# Tuning an antibody against a Gemella immunoglobulin-like domain

The target was an immunoglobulin-like domain-containing protein from Gemella, possibly a single domain of it. The site lay mostly on strands and loops, where acidic side chains and lysines surrounded a little exposed hydrophobic surface.

Target sequence: MERRLERTFYFIIPENATIKVGEDLDLGKDGIIARKAGHSYLDDLIIEGEVDNTKPGTYELVYKVTIDNKEHKRKRLITVVDENV

Starting antibody Fv: VH: DVQLQESGPSLVKPSQTLSLTCSVTGDSISGKLWSWIRKFPGNRLEYMGYVYIRDRTGYNPSLKSRISITRDTSKNQYYLDLNSVTTEDTATYYCANSMLAYWGQGTLVTVSA VL: DIVLTQSPATLSVTPGNSVSLSCRASQSIDDFLHWYQQKSHESPRLLIKFATTLQSGIPSRFSGSGSGTDFTLSINSVETEDFGMYFCQQDDSYPYTFGGGTKLEIK

Folding the sequences together gives this model.
């Protein structure tokens, strides 16, 4: 266990989500963990991607942090549905 | 739909600063990442950098301290300034959204004495 | 920087035939590889995102495959409107980079 804080890297983003047409997307920033060796990198977080909540479909978001000049990414899928199916 | 449009001078003299504007319509720029890309003669594309929330930026190391990307959310515009240009900076300059899905039409900037 | 090597540099094809374009990355980029088409005097057009996902509005004759370091763009039954330049682009590691392009031309 002693090695987890000094060597362990955590980058956890929100789970994939389904929203209804017109519903605002919660980017889930409060639930994001980006840590290496006990240090938080949340101030370096970038979220990329476009979700058109007026059009049904699957959209991609990419959550990124840079640690030691290396960019780390996680892809999150957002599904927009026209109605309750 | 999001539309992007570059504007600025088409001719710049060596040693001057190249300044371009990207005007965005159909979406607000304030919460998103916005990019500049250029295409040299001979079809080589170069990602130049971006501006993000709270005016955070990331620049291609190849451009170092010559580049500045800024934004004005009240005008829904963002800008490219490239200092100390040479003829090697002659290119078509594009603005683009996050993940480079939507691009402006491009503007050719020639650097010539 | 991650180098994307596209081959062939030029590909001559008779309309109606199918083609495949190659993009090879200098290190693994998972599926963070995107394909663009650019015709003369136009801006690049996104065709395929994340190696395999067809962008909305792009004809289904375009498809992408691969992951890691070896990627392929396939065009089934090339049409006359498909001639032009094709670029791959990676956004796995900064700075983001583009391949040198493949020119698709009429045979």
């Amino acid at each position: 266990m002693e090695r987890r804080l000094e060597r362990t890297f955590y980058f956890i983003i929100p789970e994939n989500a389904t929203i209804k047409v017109g519903e605002d997307l919660d980017l889930g920033k409060d639930g994001i963990i980006a840590r290496k060796a006990g240090h938080s990198y949340l101030d370096d977080l970038i979220i990329e991607g476009e979700v058109d909540n007026t059009k049904p479909g699957t959209y991609e978001l990419v959550y990124k942090v840079t640690i030691d000049n290396k960019e780390h990414k996680r892809k999150r899928l957002i599904t927009v549905v026209d109605e309750n199916v | 739909d999001v539309q992007l449009q570059e504007s600025g001078p088409s001719l710049v003299k060596p040693s001057q600063t190249l300044s371009l504007t990207c005007s965005v319509t159909g979406d607000s720029i304030s919460g998103k990442l916005w990019s500049w890309i250029r295409k040299f003669p001979g079809n080589r594309l170069e990602y130049m950098g971006y501006v993000y929330i709270r005016d955070r930026t990331g620049y291609n190391p190849s451009l170092k301290s010559r580049i500045s990307i800024t934004r004005d959310t009240s005008k829904n515009q963002y800008y490219l300034d490239l200092n100390s240009v040479t003829t090697e900076d002659t290119a078509t300059y594009y603005c683009a959204n996050s993940m480079l899905a939507y691009w402006g039409q491009g503007t050719l900037v020639t650097v010539s004495a | 920087d991650i180098v994307l090597t596209q081959s062939p540099a030029t590909l001559s094809v008779t309309p109606g035939n199918s083609v495949s374009l190659s993009c090879r990355a200098s290190q693994s980029i998972d599926d963070f590889l995107h394909w663009y088409q650019q015709k003369s005097h136009e801006s690049p057009r996104l065709l395929i995102k994340f190696a395999t996902t067809l962008q909305s509005g792009i004809p289904s004759r375009f498809s992408g495959s691969g992951s890691g370091t070896d990627f392929t763009l396939s065009i089934n039954s090339v049409e006359t409107e498909d001639f032009g330049m094709y670029f791959c682009q990676q956004d796995d590691s900064y700075p983001y980079t583009f391949g040198g392009g493949t020119k698709l031309e009429i045979k």

Residues are numbered sequentially along each chain. At the start, the heavy chain covered target D44 to E50, while the light chain met target E60, V62, K64, E71, K73 and K75. Each mutant was made from, and compared with, the best design so far, called the parent. All structures and outcomes here were computed rather than measured, and real binding may differ.

## 1. Light-chain S93Q and Y96R

Light-chain S93 grazed target K73, while light-chain Y96 lay against target E71 and hydrogen-bonded to it and to K64. Together, S93Q and Y96R were predicted to improve binding, and this mutant became the parent.

The glutamine hydrogen-bonded to the backbone of target E71, and the arginine formed a salt bridge with target E48. Those gains probably outweighed placing a positive charge near target K64.

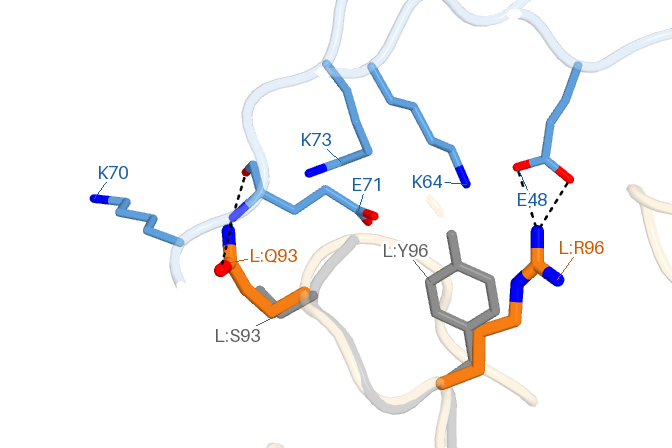
Light-chain S93Q and Y96R, with old side chains in gray, new ones in orange, and target residues including E48, K64, E71 and K73 in blue. The close-ups each come from a single predicted structure, whose polar contacts are dashed; the description keeps to bonds found in a majority of the models.

## 2. Heavy-chain Y50Q and S98R

In the parent, heavy-chain Y50 rested on target I46, and heavy-chain S98 on target E48. With Y50Q and S98R, predicted affinity fell sharply.

The mutant could not be placed reliably on the target. Arginine may have been too bulky for the serine's place despite the nearby acid, or glutamine may have covered the isoleucine poorly.

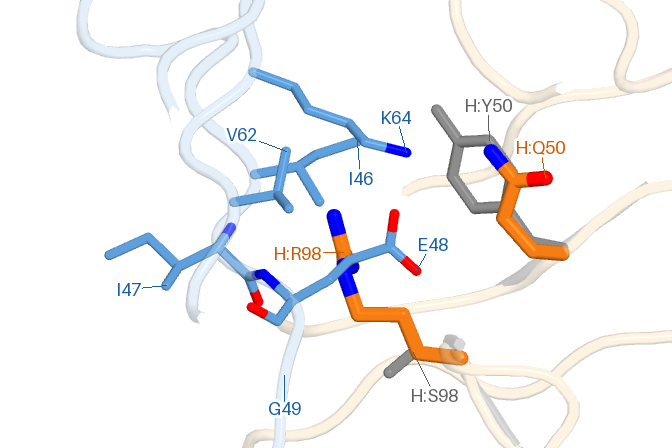
Heavy-chain Y50Q and S98R, laid onto the parent's pose beside target I46, E48 and G49.

## 3. Heavy-chain Y52F and R56K

Heavy-chain Y52 touched target I46 and hydrogen-bonded to the I47 backbone. Heavy-chain R56 lay against target D44 and bonded to the D44 and L45 backbones. Y52F with R56K made a far poorer predicted binder.

No dependable pose emerged. Phenylalanine lacks tyrosine's hydroxyl, so losing the bond to target I47 was a plausible cause.

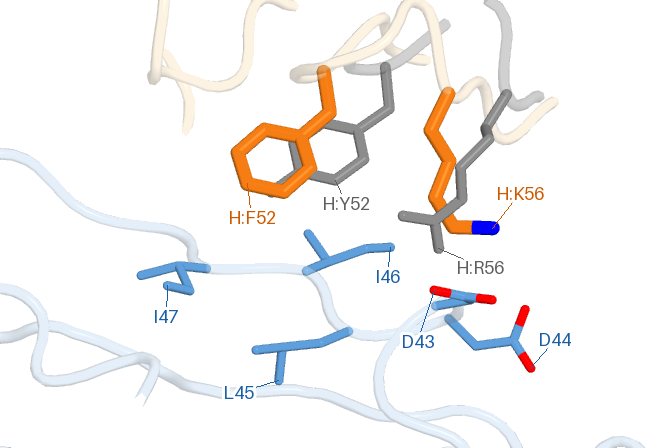
Heavy-chain Y52F and R56K beside target D43 to I47.

## 4. Heavy-chain K32D and R56H

K32D reversed a heavy-chain charge that paired with target E50, and R56H replaced the arginine holding the target's D44 and L45 backbones. The pair was predicted to diminish binding greatly.

The new contacts were uncertain. Aspartate may have repelled target E50, and histidine may have been too short to reach the backbone.

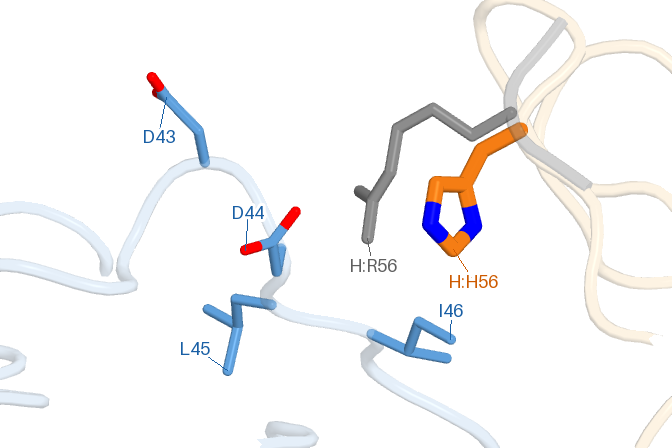
Heavy-chain R56H beside target D43 to I46.

## 5. Heavy-chain R56G and light-chain R96W

R56G removed the heavy-chain side chain bonded to target D44 and L45, while R96W replaced the light-chain partner of target E48. Predicted affinity dropped steeply.

The model found no convincing arrangement. Glycine has no side chain to offer and tryptophan cannot form a salt bridge, so either edit could have been responsible.

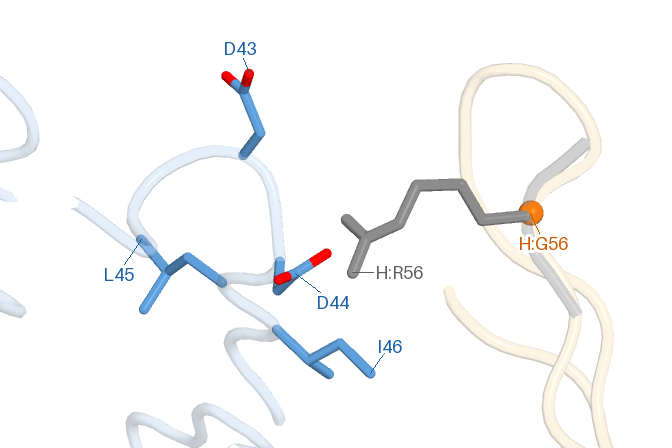
Heavy-chain R56G, overlaid on the parent's pose near target D43 to I46.

## 6. Heavy-chain K32R and light-chain F32L

Heavy-chain K32 formed a salt bridge with target E50, and light-chain F32 lay across target V62 and K73. K32R and F32L were predicted to impair binding severely.

The pose was unresolved. Since arginine kept the charge, suspicion fell on losing the flat aromatic ring, though neither edit was tested alone.

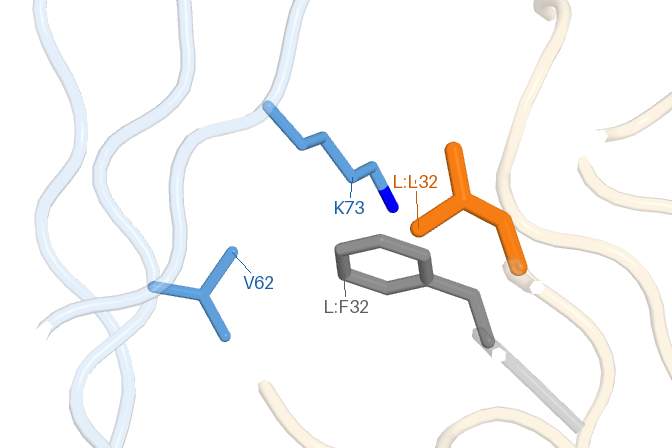
Light-chain F32L beside target V62 and K73.

## 7. Heavy-chain R56K and light-chain Y94H

Heavy-chain R56 bonded to the target's D44 and L45 backbones, whereas light-chain Y94 only brushed target E71. With R56K and Y94H, predicted affinity rose, and both edits were carried forward.

Lysine kept the bond to target D44. Light-chain H94 and Q93 both settled against target E71, and light-chain D91 no longer sat close to the like-charged target E48. A better fit of this light-chain loop may explain the gain. Lysine's acceptance here also pointed toward Y52F as the problem in mutant 3.

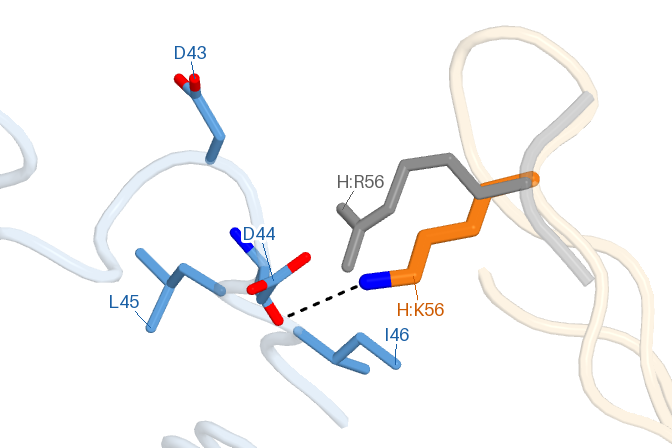
Heavy-chain R56K beside target D43 to I46.

## 8. Heavy-chain Y52F and light-chain K49S

Y52F took the hydroxyl from the heavy-chain tyrosine bonded to the target's I47 backbone. K49S replaced a light-chain framework lysine paired with target E60. This mutant was a much poorer predicted binder.

It had no trustworthy pose. A repeat setback with Y52F suggested that the hydroxyl mattered, although removing the salt bridge could also have hurt.

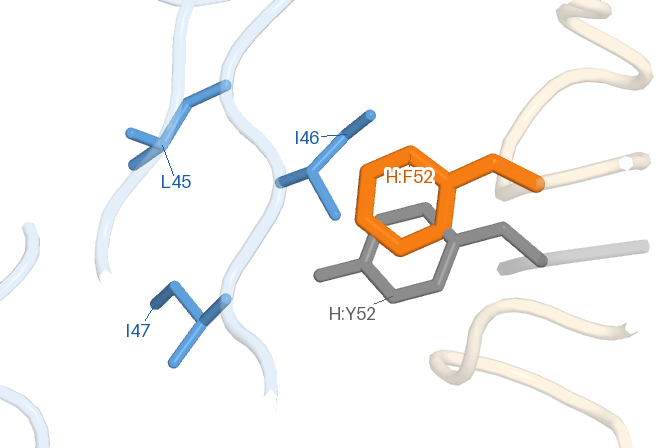
Heavy-chain Y52F beside target L45, I46 and I47.

## 9. Heavy-chain A101D and light-chain R96Y

Heavy-chain A101 had no steady target contact, while light-chain R96 paired with target E48. A101D and the reversion R96Y were predicted to diminish binding substantially.

No clear interface emerged. Giving up the salt bridge probably contributed, but the starting design had accommodated this tyrosine, so the added aspartate may also have been costly.

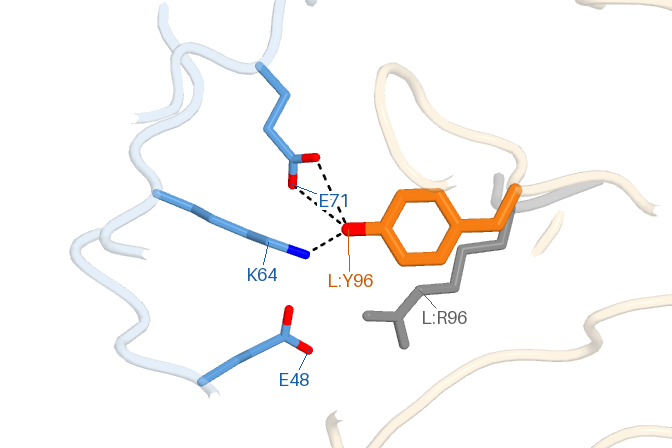
Light-chain R96Y beside target E48, K64 and E71.

## 10. Heavy-chain L33Y and light-chain F50Y

Heavy-chain L33 sat against target I46 and E48, and light-chain F50 against target E60, V62 and K75. When L33Y and F50Y put tyrosine at both sites, predicted affinity fell a long way.

The contacts could not be assigned. A ring may have crowded the leucine's space, or the extra light-chain hydroxyl may have been buried without a partner.

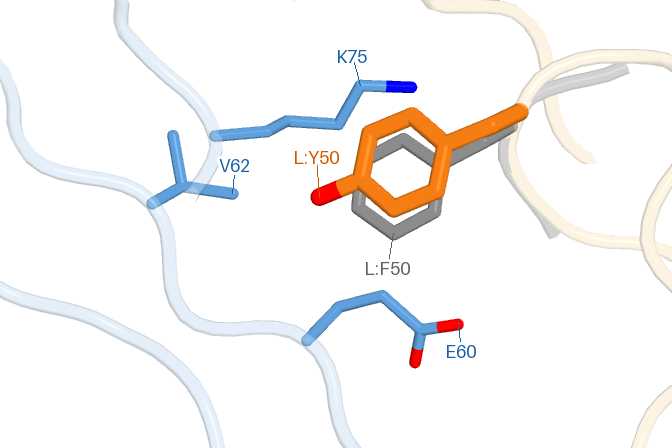
Light-chain F50Y, laid onto the parent's pose by target E60, V62 and K75.

## 11. Heavy-chain Y52I and light-chain F50G

Y52I replaced the heavy-chain ring contacting target I46 and I47, and F50G deleted the light-chain ring over target E60, V62 and K75. The result was a far poorer predicted binder.

Its placement was unreliable. The likely cost was lost aromatic packing, along with the tyrosine's bond to the target backbone.

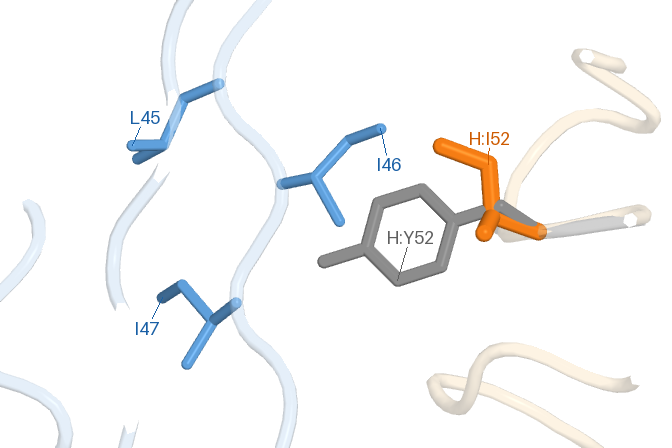
Heavy-chain Y52I, overlaid on the parent's pose near target L45, I46 and I47.

## 12. Heavy-chain I53Y and light-chain D91N

Heavy-chain I53 made no consistent target contact, and light-chain D91 only skimmed target E71 and K73. I53Y and D91N were predicted to boost binding, giving a new parent.

The asparagine hydrogen-bonded to target E48 and K64, while the tyrosine just reached target K29. Heavy-chain N97 and the heavy-chain S98 backbone gained bonds to target E50, which lost its salt bridge with heavy-chain K32 and its unfavorable closeness to heavy-chain D27. Heavy-chain L33 eased off target E48.

A neutral amide can both donate and accept hydrogen bonds, which probably suited the neighboring acid and lysine. Either edit could have driven the wider rearrangement.

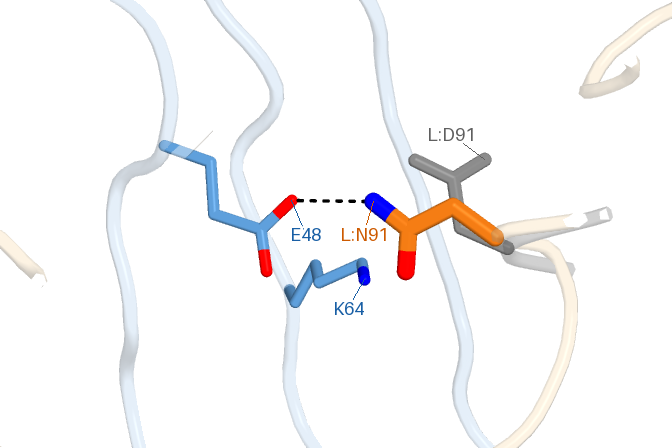
Light-chain D91N beside target E48 and K64.

## 13. Heavy-chain L33D and N97R

Heavy-chain L33 now only grazed target I46 and E48, while heavy-chain N97 hydrogen-bonded to target E50. L33D with N97R was predicted to impair binding heavily.

The model gave no credible pose. Aspartate may have repelled target E48, and arginine may have been too long for the asparagine's spot.

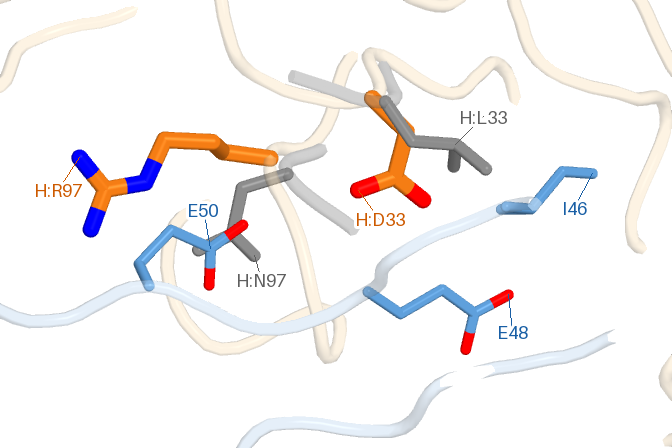
Heavy-chain L33D and N97R, laid onto the parent's pose by target I46, E48 and E50.

## 14. Heavy-chain M99V and light-chain D31Q

Heavy-chain M99 lay over target E48 and G49, and light-chain D31 formed a salt bridge with target K75. After M99V and D31Q, predicted affinity plunged.

The binding geometry was uncertain. Short, branched valine probably lacked methionine's reach, and glutamine gave up the charge that complemented the lysine.

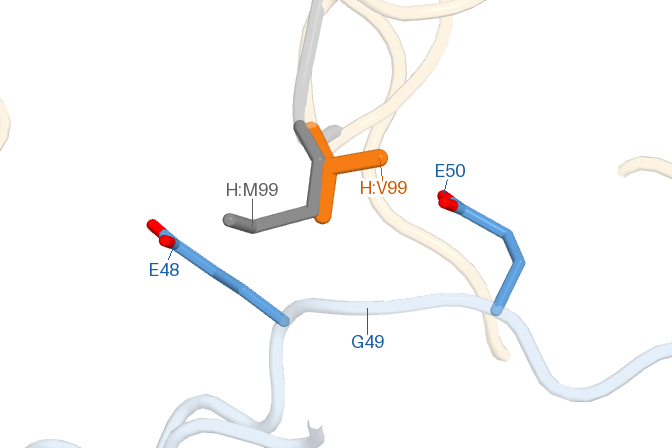
Heavy-chain M99V, overlaid on the parent's pose near target E48, G49 and E50.

## 15. Heavy-chain M99I and light-chain H94G

M99I changed the heavy-chain methionine covering target E48 and G49, and H94G removed the light-chain ring resting on target E71. This mutant was a poorer predicted binder.

Isoleucine scarcely reached target G49, while the glycine's backbone hydrogen-bonded to target E71. The heavy-chain S98 backbone lost its bond to target E50, as did light-chain N91 to target E48. A branched side chain may again have fitted badly, though the missing histidine could share the blame.

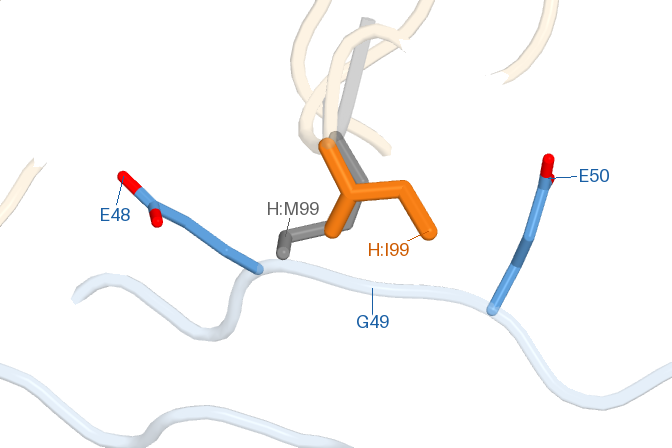
Heavy-chain M99I beside target E48, G49 and E50.

## 16. Heavy-chain N97I and light-chain R96H

Heavy-chain N97 hydrogen-bonded to target E50, and light-chain R96 paired with target E48. N97I and R96H were predicted to diminish binding greatly.

Both new side chains made only glancing contact. The bonds from the heavy-chain S98 backbone to target E50 and from light-chain N91 to target E48 also disappeared. Heavy-chain L33 regained packing against target E48 and light-chain H94 bonded to target E71, but these apparently could not replace the polar network.

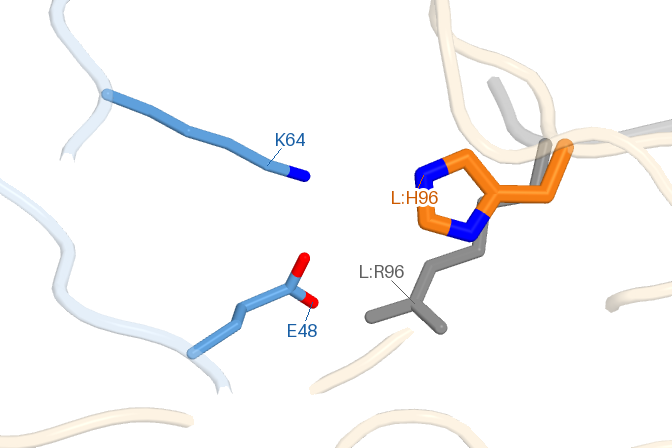
Light-chain R96H beside target E48 and K64.

## 17. Heavy-chain L33I and light-chain F32Y

Heavy-chain L33 lightly touched target I46 and E48, and light-chain F32 nestled among target V62, K73 and K75. With L33I and F32Y, predicted affinity fell sharply.

There was no reliable pose, and the contacts did not explain so large an effect. There may have been little room for a hydroxyl or for altered branching.

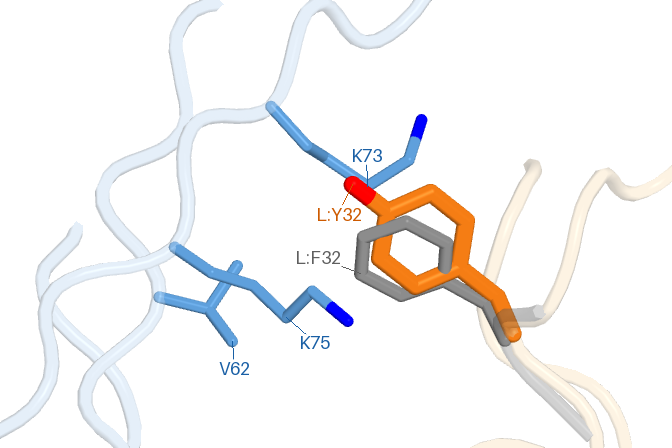
Light-chain F32Y, laid onto the parent's pose by target V62, K73 and K75.

## The resulting design

Mutant 12 was the best overall, a far better predicted binder than the start, with a confidently modelled interface. It carried heavy-chain I53Y and R56K, plus light-chain D91N, S93Q, Y94H and Y96R.

Final sequence: VH: DVQLQESGPSLVKPSQTLSLTCSVTGDSISGKLWSWIRKFPGNRLEYMGYVYYRDKTGYNPSLKSRISITRDTSKNQYYLDLNSVTTEDTATYYCANSMLAYWGQGTLVTVSA VL: DIVLTQSPATLSVTPGNSVSLSCRASQSIDDFLHWYQQKSHESPRLLIKFATTLQSGIPSRFSGSGSGTDFTLSINSVETEDFGMYFCQQNDQHPRTFGGGTKLEIK

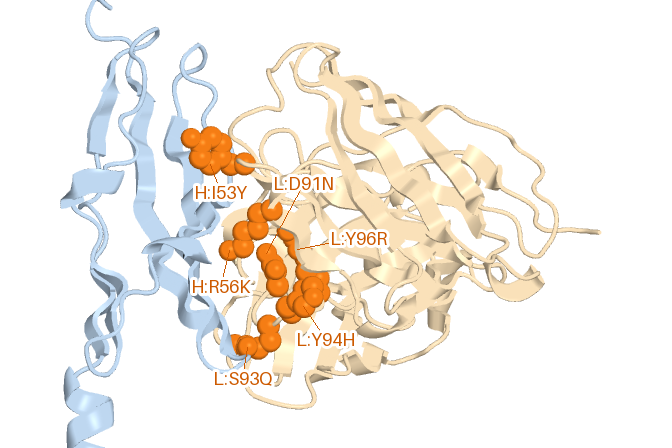
The whole final complex, with the target in pale blue, the binder in pale orange and side chains that differ from the start as orange spheres.

## What this target wants

Because edits came in pairs, preferences at single positions remain inferences. The predictions favored a polar network around target E48 and E50, built from arginine at light-chain 96, neutral amides at light-chain 91 and heavy-chain 97, and a small serine at heavy-chain 98. Nearby, they favored unbranched methionine at heavy-chain 99 over target E48 and G49, with light-chain Q93 and H94 against target E71.

Aromatic rings flanked that network. Heavy-chain Y50 and Y52 covered target I46, with the latter's hydroxyl reaching the target backbone, and light-chain F32 and F50 covered target V62. At the edges, the favored design had lysine at heavy-chain 56 bonded to the target's D44 backbone, light-chain K49 paired with target E60, and light-chain D31 and D92 paired with target K75 and K73, respectively.

The predictions argued against removing those rings, adding hydroxyls to the phenylalanines, branching at heavy-chain 99, replacing the leucine at heavy-chain 33, or putting acids near target E48 and E50. Mutants with arginine at heavy-chain 97 or 98 also fared badly, suggesting that a complementary charge helps only where the side chain fits.